Q: Which surface of the target, a cupin domain-containing protein from Propionibacteriales, does this nanobody cover?

Target: MSPAATRVLDTAAPVPTAPLDPGTVLAGAPAAGSRALAAVSGVEVGVWEMTPGTATDVEVDEVFVVLSGAASVTFDDGEQVELGPGSVVRLRAGEHTTWVVHETIRKIYVA

Starting nanobody: DVQLVESGGGLVQPGGSLRLSCAASESDFDVSHFAWYRQGPGEQRELVAVIGATGKAYYADSVKGRFTISRDNAKNMVYLLMSNLRPEDTAVYYCNRRGGQPWGQGTQVTVSS

Here is the predicted structure of the unmutated complex.
Amino acid sequence: MSPAATRVLDTAAPVPTAPLDPGTVLAGAPAAGSRALAAVSGVEVGVWEMTPGTATDVEVDEVFVVLSGAASVTFDDGEQVELGPGSVVRLRAGEHTTWVVHETIRKIYVA
Amino acid sequence: DVQLVESGGGLVQPGGSLRLSCAASESDFDVSHFAWYRQGPGEQRELVAVIGATGKAYYADSVKGRFTISRDNAKNMVYLLMSNLRPEDTAVYYCNRRGGQPWGQGTQVTVSS
């Protein structure tokens, strides 16, 4: 059944993940990926997942809500944010981040 | 599955122009955001431009007014038109969708006299 036939977006659907680019991995063997679920007036709504490990990333504008897992994120200014279910975070385009994932993190993102 | 193939790089003189292309073969192209990134030797990958599903664009300050990101949803293509190129624009350029893995091989842009 196509998700387009329902009003409720499936945030629990499996997210296809692949190993992160080795040049961004600082520890472990994390994998990540995302699945777009809908676009509303140009705003993408989807899910993202990262498995345990440490990696750097460069961000785009988004707000996300953590559904499950545990991680910390360090930003360019040295601020470190602890993430767990219910955490809501705003990312700004161009920011460099370091993610330390302890338990596979799954988040809804709006970008 | 997301597969992205970057092309259009090359050697160009300062002040010159290039158009990079990104062929995407994914079923949710129409709802996804796409971005161009670049990485110079020994540097972290940095964000260059983002284009949303409706064509709205963001640009890093270093490229505003010189680069234009665009998309063709009928062809599943994303483009980066680079004008007034400078030596500091030299890098491998990558296209990817929001949160996408794996990365493509990128396309080399070299700005040199």
């Amino acid at each position: 059944m196509s998700p387009a036939a329902t009003r409720v977006l499936d945030t629990a659907a499996p997210v296809p993940t692949a190993p992160l680019d080795p040049g961004t991995v600082l520890a472990g063997a994390p994998a990540a990926g995302s699945r777009a679920l809908a676009a509303v007036s140009g705003v993408e709504v989807g899910v993202w997942e990262m498995t345990p490990g440490t990696a750097t990333d460069v961000e785009v504008d988004e707000v996300f809500v953590v559904l499950s897992g545990a991680a910390s994120v360090t930003f360019d200014d040295g601020e470190q944010v602890e993430l767990g279910p219910g955490s809501v975070v705003r990312l700004r385009a161009g920011e460099h981040t370091t993610w330390v994932v302890h338990e596979t993190i799954r988040k809804i993102y709006v970008a | 599955d997301v597969q992205l193939v970057e092309s259009g790089g090359g050697l160009v003189q300062p002040g010159g122009s290039l158009r990079l292309s990104c062929a995407a073969s994914e079923s949710d192209f129409d709802v996804s955001h796409f971005a161009w990134y670049r990485q110079g030797p020994g540097e972290q990958r940095e964000l260059v431009a983002v284009i949303g599903a409706t064509g709205k664009a963001y640009y890093a300050d270093s490229v505003k007014g010189r680069f234009t990101i665009s998309r063709d949803n009928a062809k599943n293509m994303v483009y980066l038109l680079m004008s007034n190129l400078r030596p500091e624009d030299t890098a491998v350029y990558y296209c990817n969708r929001r949160g996408g893995q794996p990365w493509g091989q990128g396309t080399q842009v070299t700005v040199s006299s």

A: It covers a patch of strands and loops, with nonpolar target residues such as Ala38 and Val60 alongside charged Glu44, Glu62 and Lys107. Numbering runs sequentially along each chain, not by an antibody scheme. All structures and changes in binding here are computed, not measured.

Q: Would G99H, in CDR3, be a step backward for this binder?

A: No, the prediction is more like standing still. Histidine keeps glycine's backbone hydrogen bond to target Ser34 and adds contacts with Trp48, Tyr109, Glu62 and Lys107. Binder His33 loses a hydrogen bond to target Glu44, perhaps offsetting the gain. The starting design remains the running best.

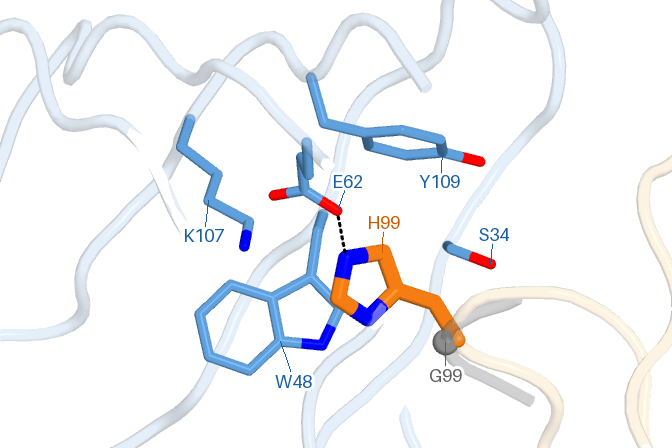
G99H near target Ser34, Trp48, Glu62, Lys107 and Tyr109, with the old side chain gray, the new one orange and target residues blue. The close-ups each come from a single predicted structure, whose polar contacts are dashed; the discussion ignores those that don't recur across predictions.

Q: Does S32E, in CDR1, reduce affinity?

A: Yes, predicted affinity falls sharply, with no reliable binding arrangement. Serine only grazes target Ala36 and Glu44. Glutamate may be too large here, and could also repel Glu44.

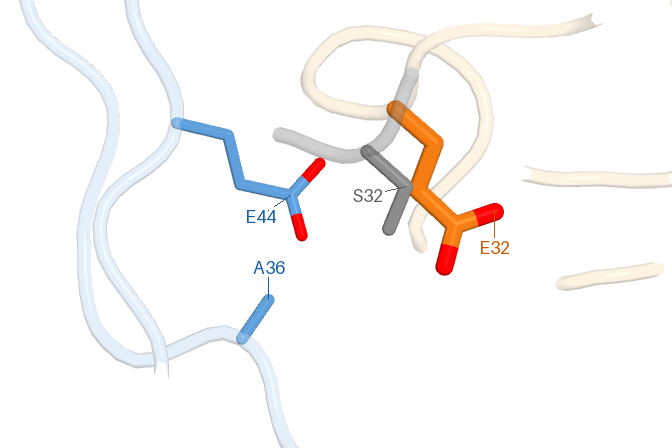
S32E beside target Ala36 and Glu44.

Q: Is combining T54K and R98L bad news for binding?

A: Yes, very bad news in the prediction, which finds no dependable pose. Binder Thr54, in CDR2, rests against target Gly42, while CDR3's Arg98 forms a salt bridge with target Glu62 that leucine cannot make. That loss is plausibly responsible, but this variant cannot separate the mutations.

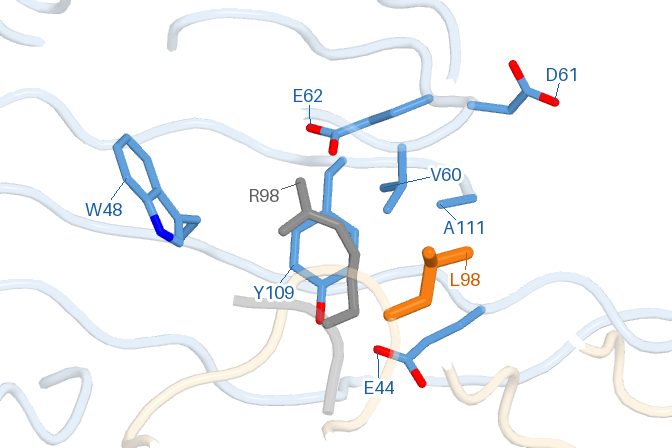
R98L among target Val60, Glu62, Tyr109 and Ala111.

Q: Does T54N weaken binding?

A: No, predicted binding looks unaffected. Asparagine lies against target Gly42 just as threonine does, so either small polar residue seems to serve. Threonine stays.

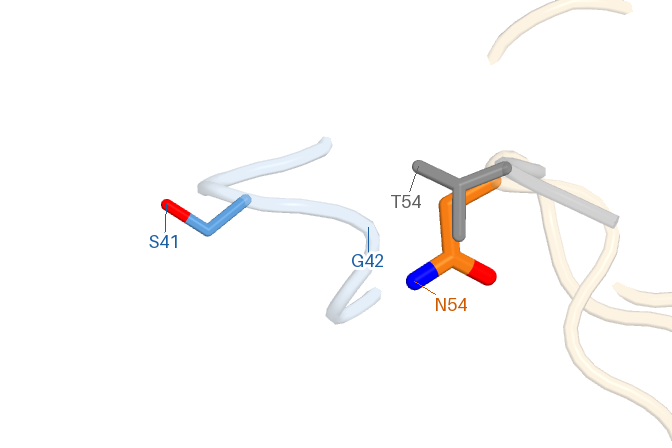
T54N beside target Ser41 and Gly42.

Q: Tell me whether the S32N variant gains or loses affinity.

A: It is predicted to lose a great deal, with no trustworthy pose. Asparagine is neutral, so charge alone cannot explain both results here. The space near target Ala36 and Glu44, or the loop's own shape, probably needs something as small as serine.

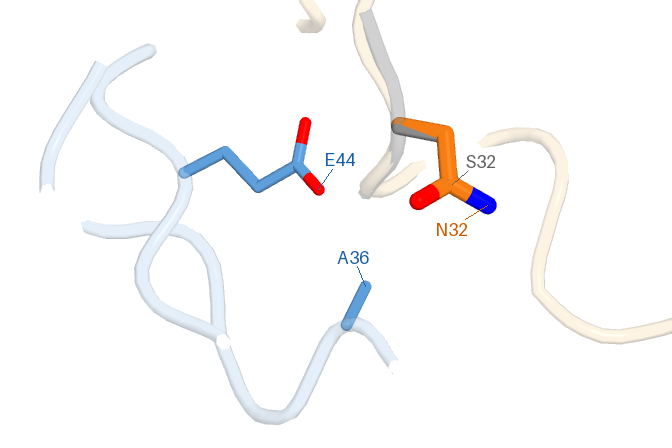
S32N, laid onto the earlier design's pose, near target Ala36 and Glu44.

Q: Would V31I, in CDR1, be a step backward?

A: No, it is a predicted step forward. Valine touches target Ala38 and Ala39, and isoleucine also reaches Ala36 and Leu37. Its extra carbon appears to cover this nonpolar stretch better. This variant becomes the running best.

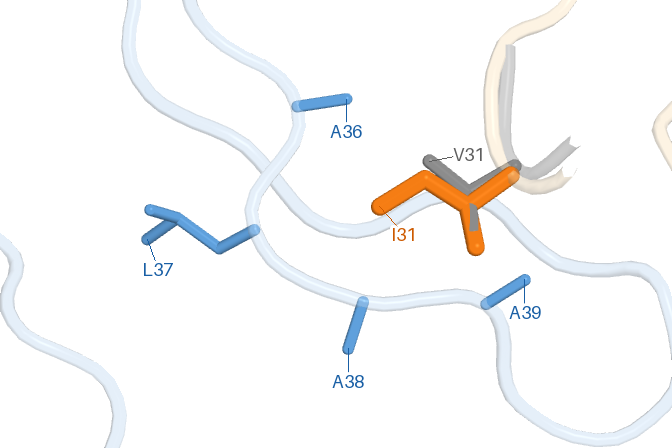
V31I against target Ala36, Leu37, Ala38 and Ala39.

Q: Does Y58E, in CDR2, reduce affinity?

A: No, it leaves predicted affinity about as is. Tyrosine leans on target Ala93, whereas glutamate finds no lasting partner. Elsewhere, CDR3 trades hydrogen bonds and binder Arg45 loses its salt bridge with target Asp21. The ring seems dispensable, but the mutation is not kept.

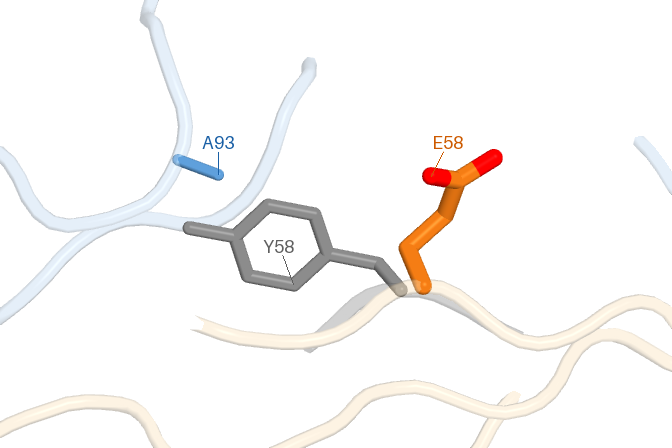
Y58E near target Ala93.

Q: Is Q101G, in CDR3, bad news?

A: Yes, predicted binding is far worse, and no convincing pose emerges. Glutamine lies against target Leu20 and Ala32. Glycine removes that side chain and may also loosen the loop.

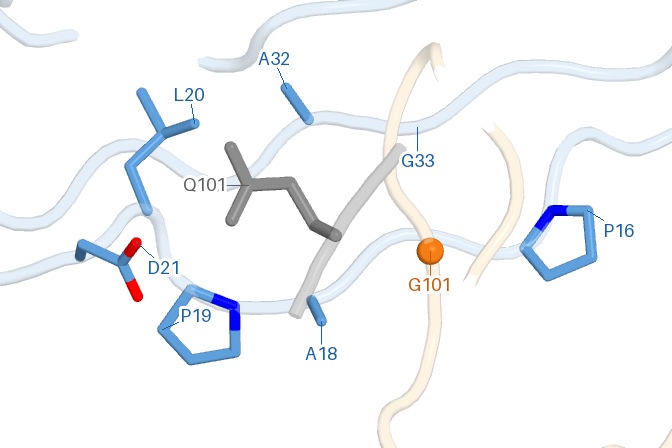
Q101G near target Leu20, Asp21 and Ala32.

Q: Does H33M, in CDR1, weaken binding?

A: No, it strengthens predicted binding. Histidine hydrogen-bonds to target Glu44 and the backbone of Gly42. Methionine retains only its backbone bond to Glu44, but settles against target Val60 and Ala111. Nonpolar contact is apparently worth more here than the lost polar bonds. The running best now carries V31I and H33M.

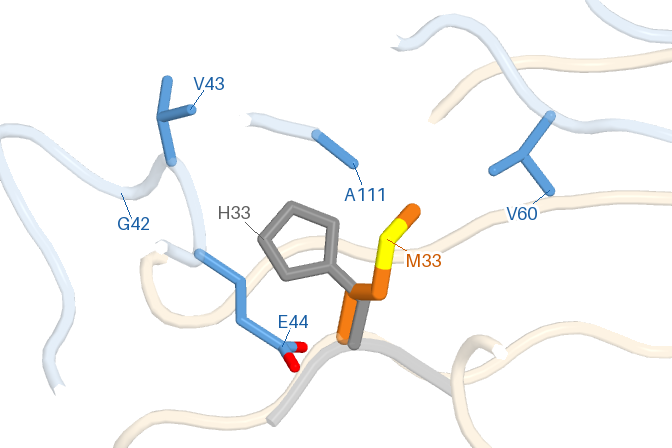
H33M among target Gly42, Glu44, Val60 and Ala111.

Q: Tell me whether the variant with R98I and G100I gains or loses affinity.

A: It loses predicted affinity. Binder Ile100 reaches target Leu20, Trp48, Asp57 and Trp99, where glycine only brushes Ser34. However, Ile98 gives up arginine's salt bridge to target Glu62 and its backbone bond to Ser34. Those losses may outweigh the gains, though neither mutation is isolated.

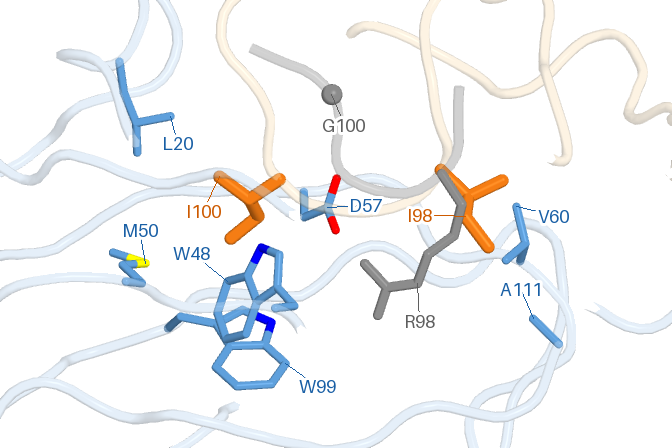
R98I and G100I with target Leu20, Trp48, Asp57, Val60 and Trp99.

Q: Would the reversal I31V be a step backward?

A: Yes, predicted binding worsens. Isoleucine spans target Ala36 through Ala39, while valine now reaches only Ala39. The longer side chain evidently still matters alongside binder Met33, so it stays.

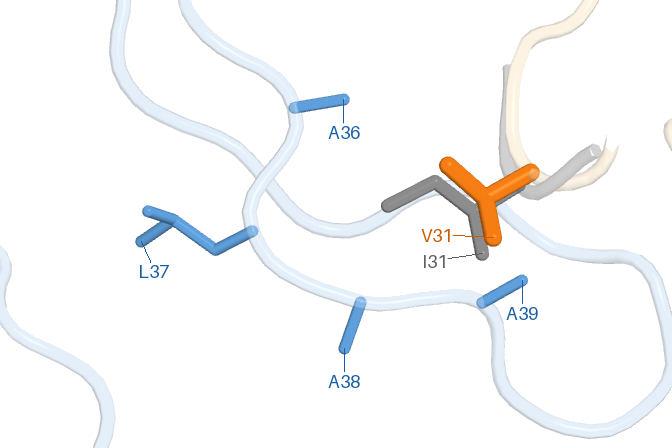
I31V beside target Ala36, Leu37, Ala38 and Ala39.

Q: Does G99P reduce affinity?

A: Yes, it reduces predicted affinity. Glycine sits loosely near target Gly33, Ser34 and Trp48, whereas proline meets Val58, Glu59 and Val60. Its rigid ring probably reshapes CDR3, since binder Arg98 loses its backbone bond to target Ser34 and Gln101 leaves target Leu20.

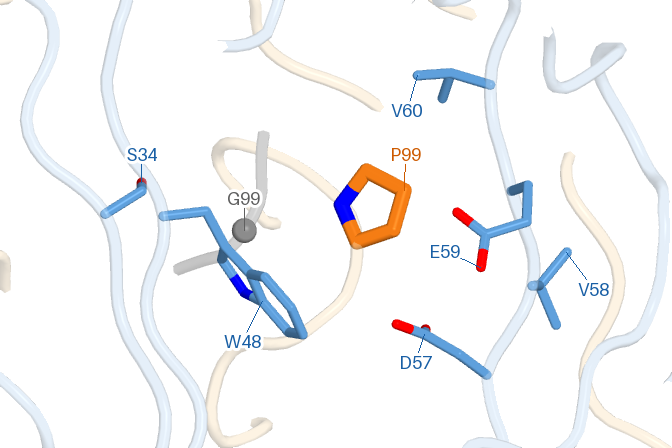
G99P with target Ser34, Trp48, Val58, Glu59 and Val60.

Q: Is pairing D28I with R98M bad news?

A: Yes, the prediction is far worse and yields no credible pose. Binder Asp28, in CDR1, only skims target Ala36, while methionine removes Arg98's salt bridge with target Glu62. The pair alone cannot show each mutation's share.

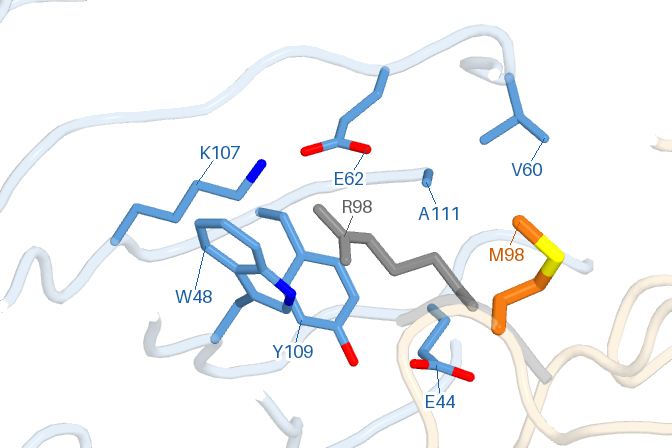
R98M near target Val60, Glu62, Lys107 and Tyr109.

Q: Does R98M by itself weaken binding?

A: Yes, the predicted loss is large. Methionine keeps the backbone bond to target Ser34 and touches Val60, Glu62, Tyr109 and Ala111, but cannot form the salt bridge. Pairing with Glu62 therefore seems worth more than nonpolar contact, even with target Lys107's like charge nearby. R98M could account for the previous result without D28I.

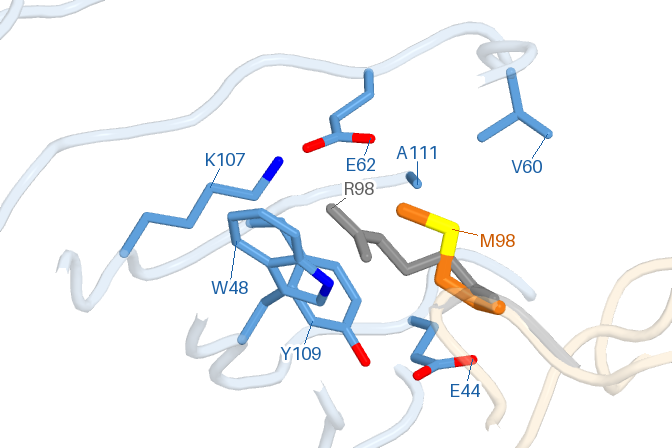
R98M alone among target Val60, Glu62, Tyr109 and Ala111.

Q: Tell me whether the T54P variant gains or loses affinity.

A: It is predicted to lose affinity. Proline still touches target Gly42, so the local contact does not explain this. Since asparagine is tolerated, proline's constraint on the CDR2 backbone is a possible cause.

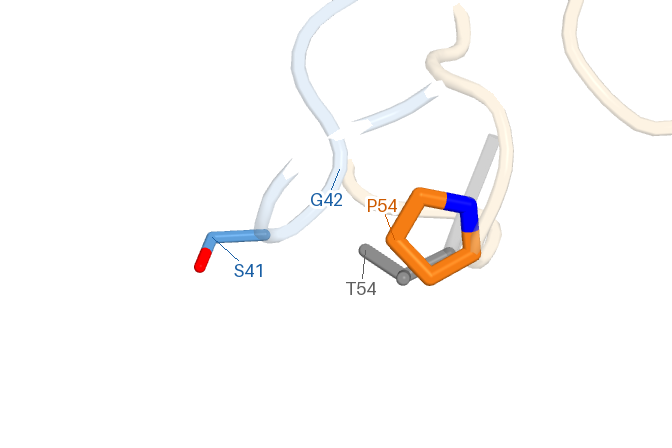
T54P beside target Ser41 and Gly42.

Q: Would K56R together with G99H be a step backward?

A: No, a step forward in predicted binding. Neither lysine nor arginine at binder position 56, in CDR2, holds on to the target. Unlike the loosely placed glycine, His99 hydrogen-bonds to target Ser34, Trp48 and Lys107 and rests against Tyr109. Binder Arg98 adds a salt bridge to target Glu59, and Ala53 a backbone bond to target Gly42.

The contacts point to histidine, but G99H alone makes no clear difference in the starting design, so K56R or the earlier mutations may contribute. Both mutations join the running best.

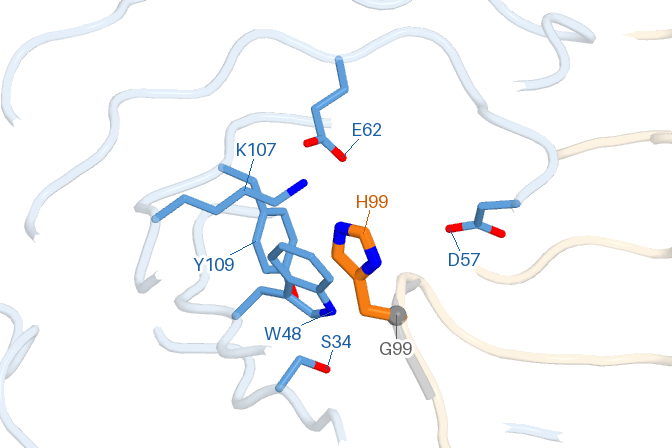
G99H among target Ser34, Trp48, Lys107 and Tyr109.

Q: Does V50P with R97K reduce affinity?

A: No, predicted affinity stays about the same. Proline loses valine's contact with target Val60, and lysine loses arginine's hydrogen bonds to target Ser34. Binder His99 gains a bond to target Glu62, which may compensate. Neither mutation is kept.

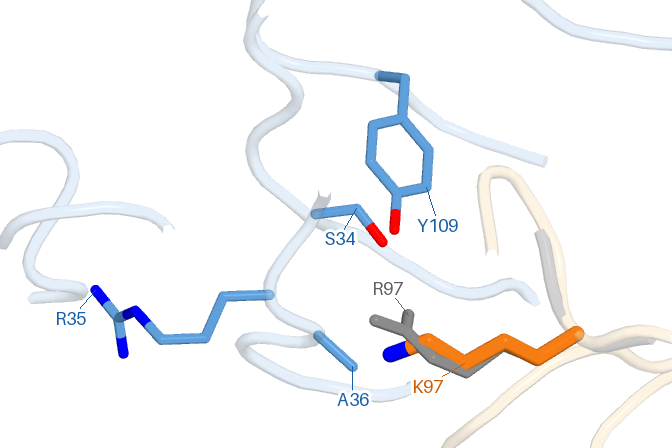
R97K near target Ser34, Arg35, Ala36 and Tyr109.

Q: Is Q101W bad news?

A: Yes, very bad news for predicted binding. Glutamine touches target Leu20, and tryptophan spreads across Pro19 through Pro22. Yet binder Tyr37 loses target Val58, and Ala53 loses target Gly42, suggesting that the bulky ring shifts the whole nanobody.

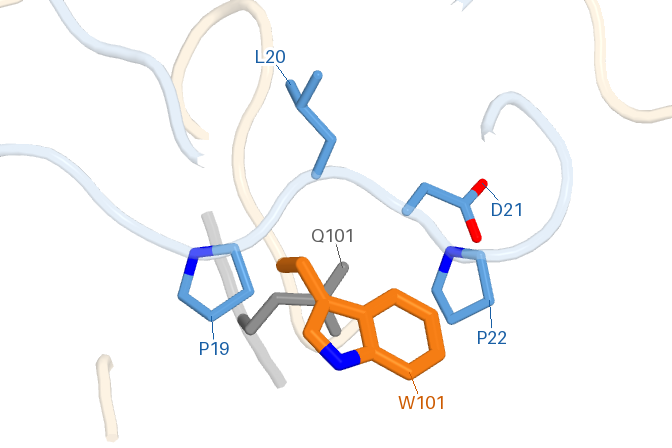
Q101W near target Pro19, Leu20, Asp21 and Pro22, with the old binder laid onto the new pose.

Q: Which design comes out best overall?

A: The one carrying V31I, H33M, K56R and G99H. It is predicted to bind far better than the start, with a confidently modelled interface.

Its sequence: DVQLVESGGGLVQPGGSLRLSCAASESDFDISMFAWYRQGPGEQRELVAVIGATGRAYYADSVKGRFTISRDNAKNMVYLLMSNLRPEDTAVYYCNRRHGQPWGQGTQVTVSS

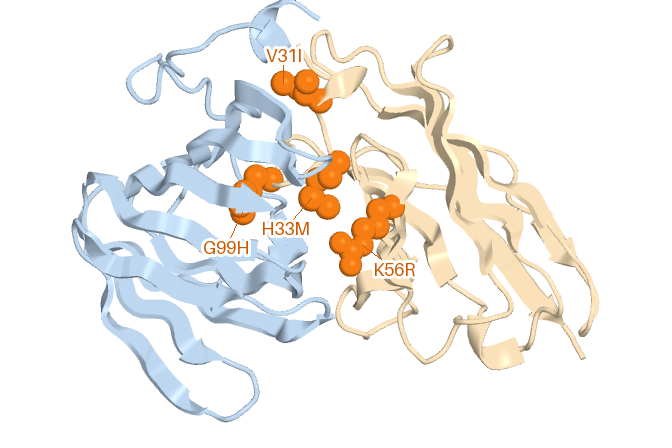
The whole final complex, with the target pale blue, the binder pale orange and side chains that differ from the start as orange spheres.

Q: What does this target want from a binder?

A: The predictions favor nonpolar side chains at two CDR1 positions: isoleucine at 31, along target Ala36 through Ala39, and methionine at 33, against target Val60 and Ala111. Between them, position 32 does best as a small serine.

In CDR3, they favor arginine at 98, paired with target Glu59 and Glu62, and medium-sized glutamine at 101, against target Leu20. Histidine at 99 suits target Trp48, Lys107 and Tyr109, although its benefit appears only alongside other mutations. The binder's framework residues Tyr37, Gln44, Arg45 and Leu47 also make contact, but their importance is untested.

The things to avoid are larger residues at binder position 32, nonpolar replacements at 98, proline at 54 or 99, and either glycine or tryptophan at 101. Extra contacts do not ensure better predicted binding when they cost a key charge pair or disturb the rest of the interface.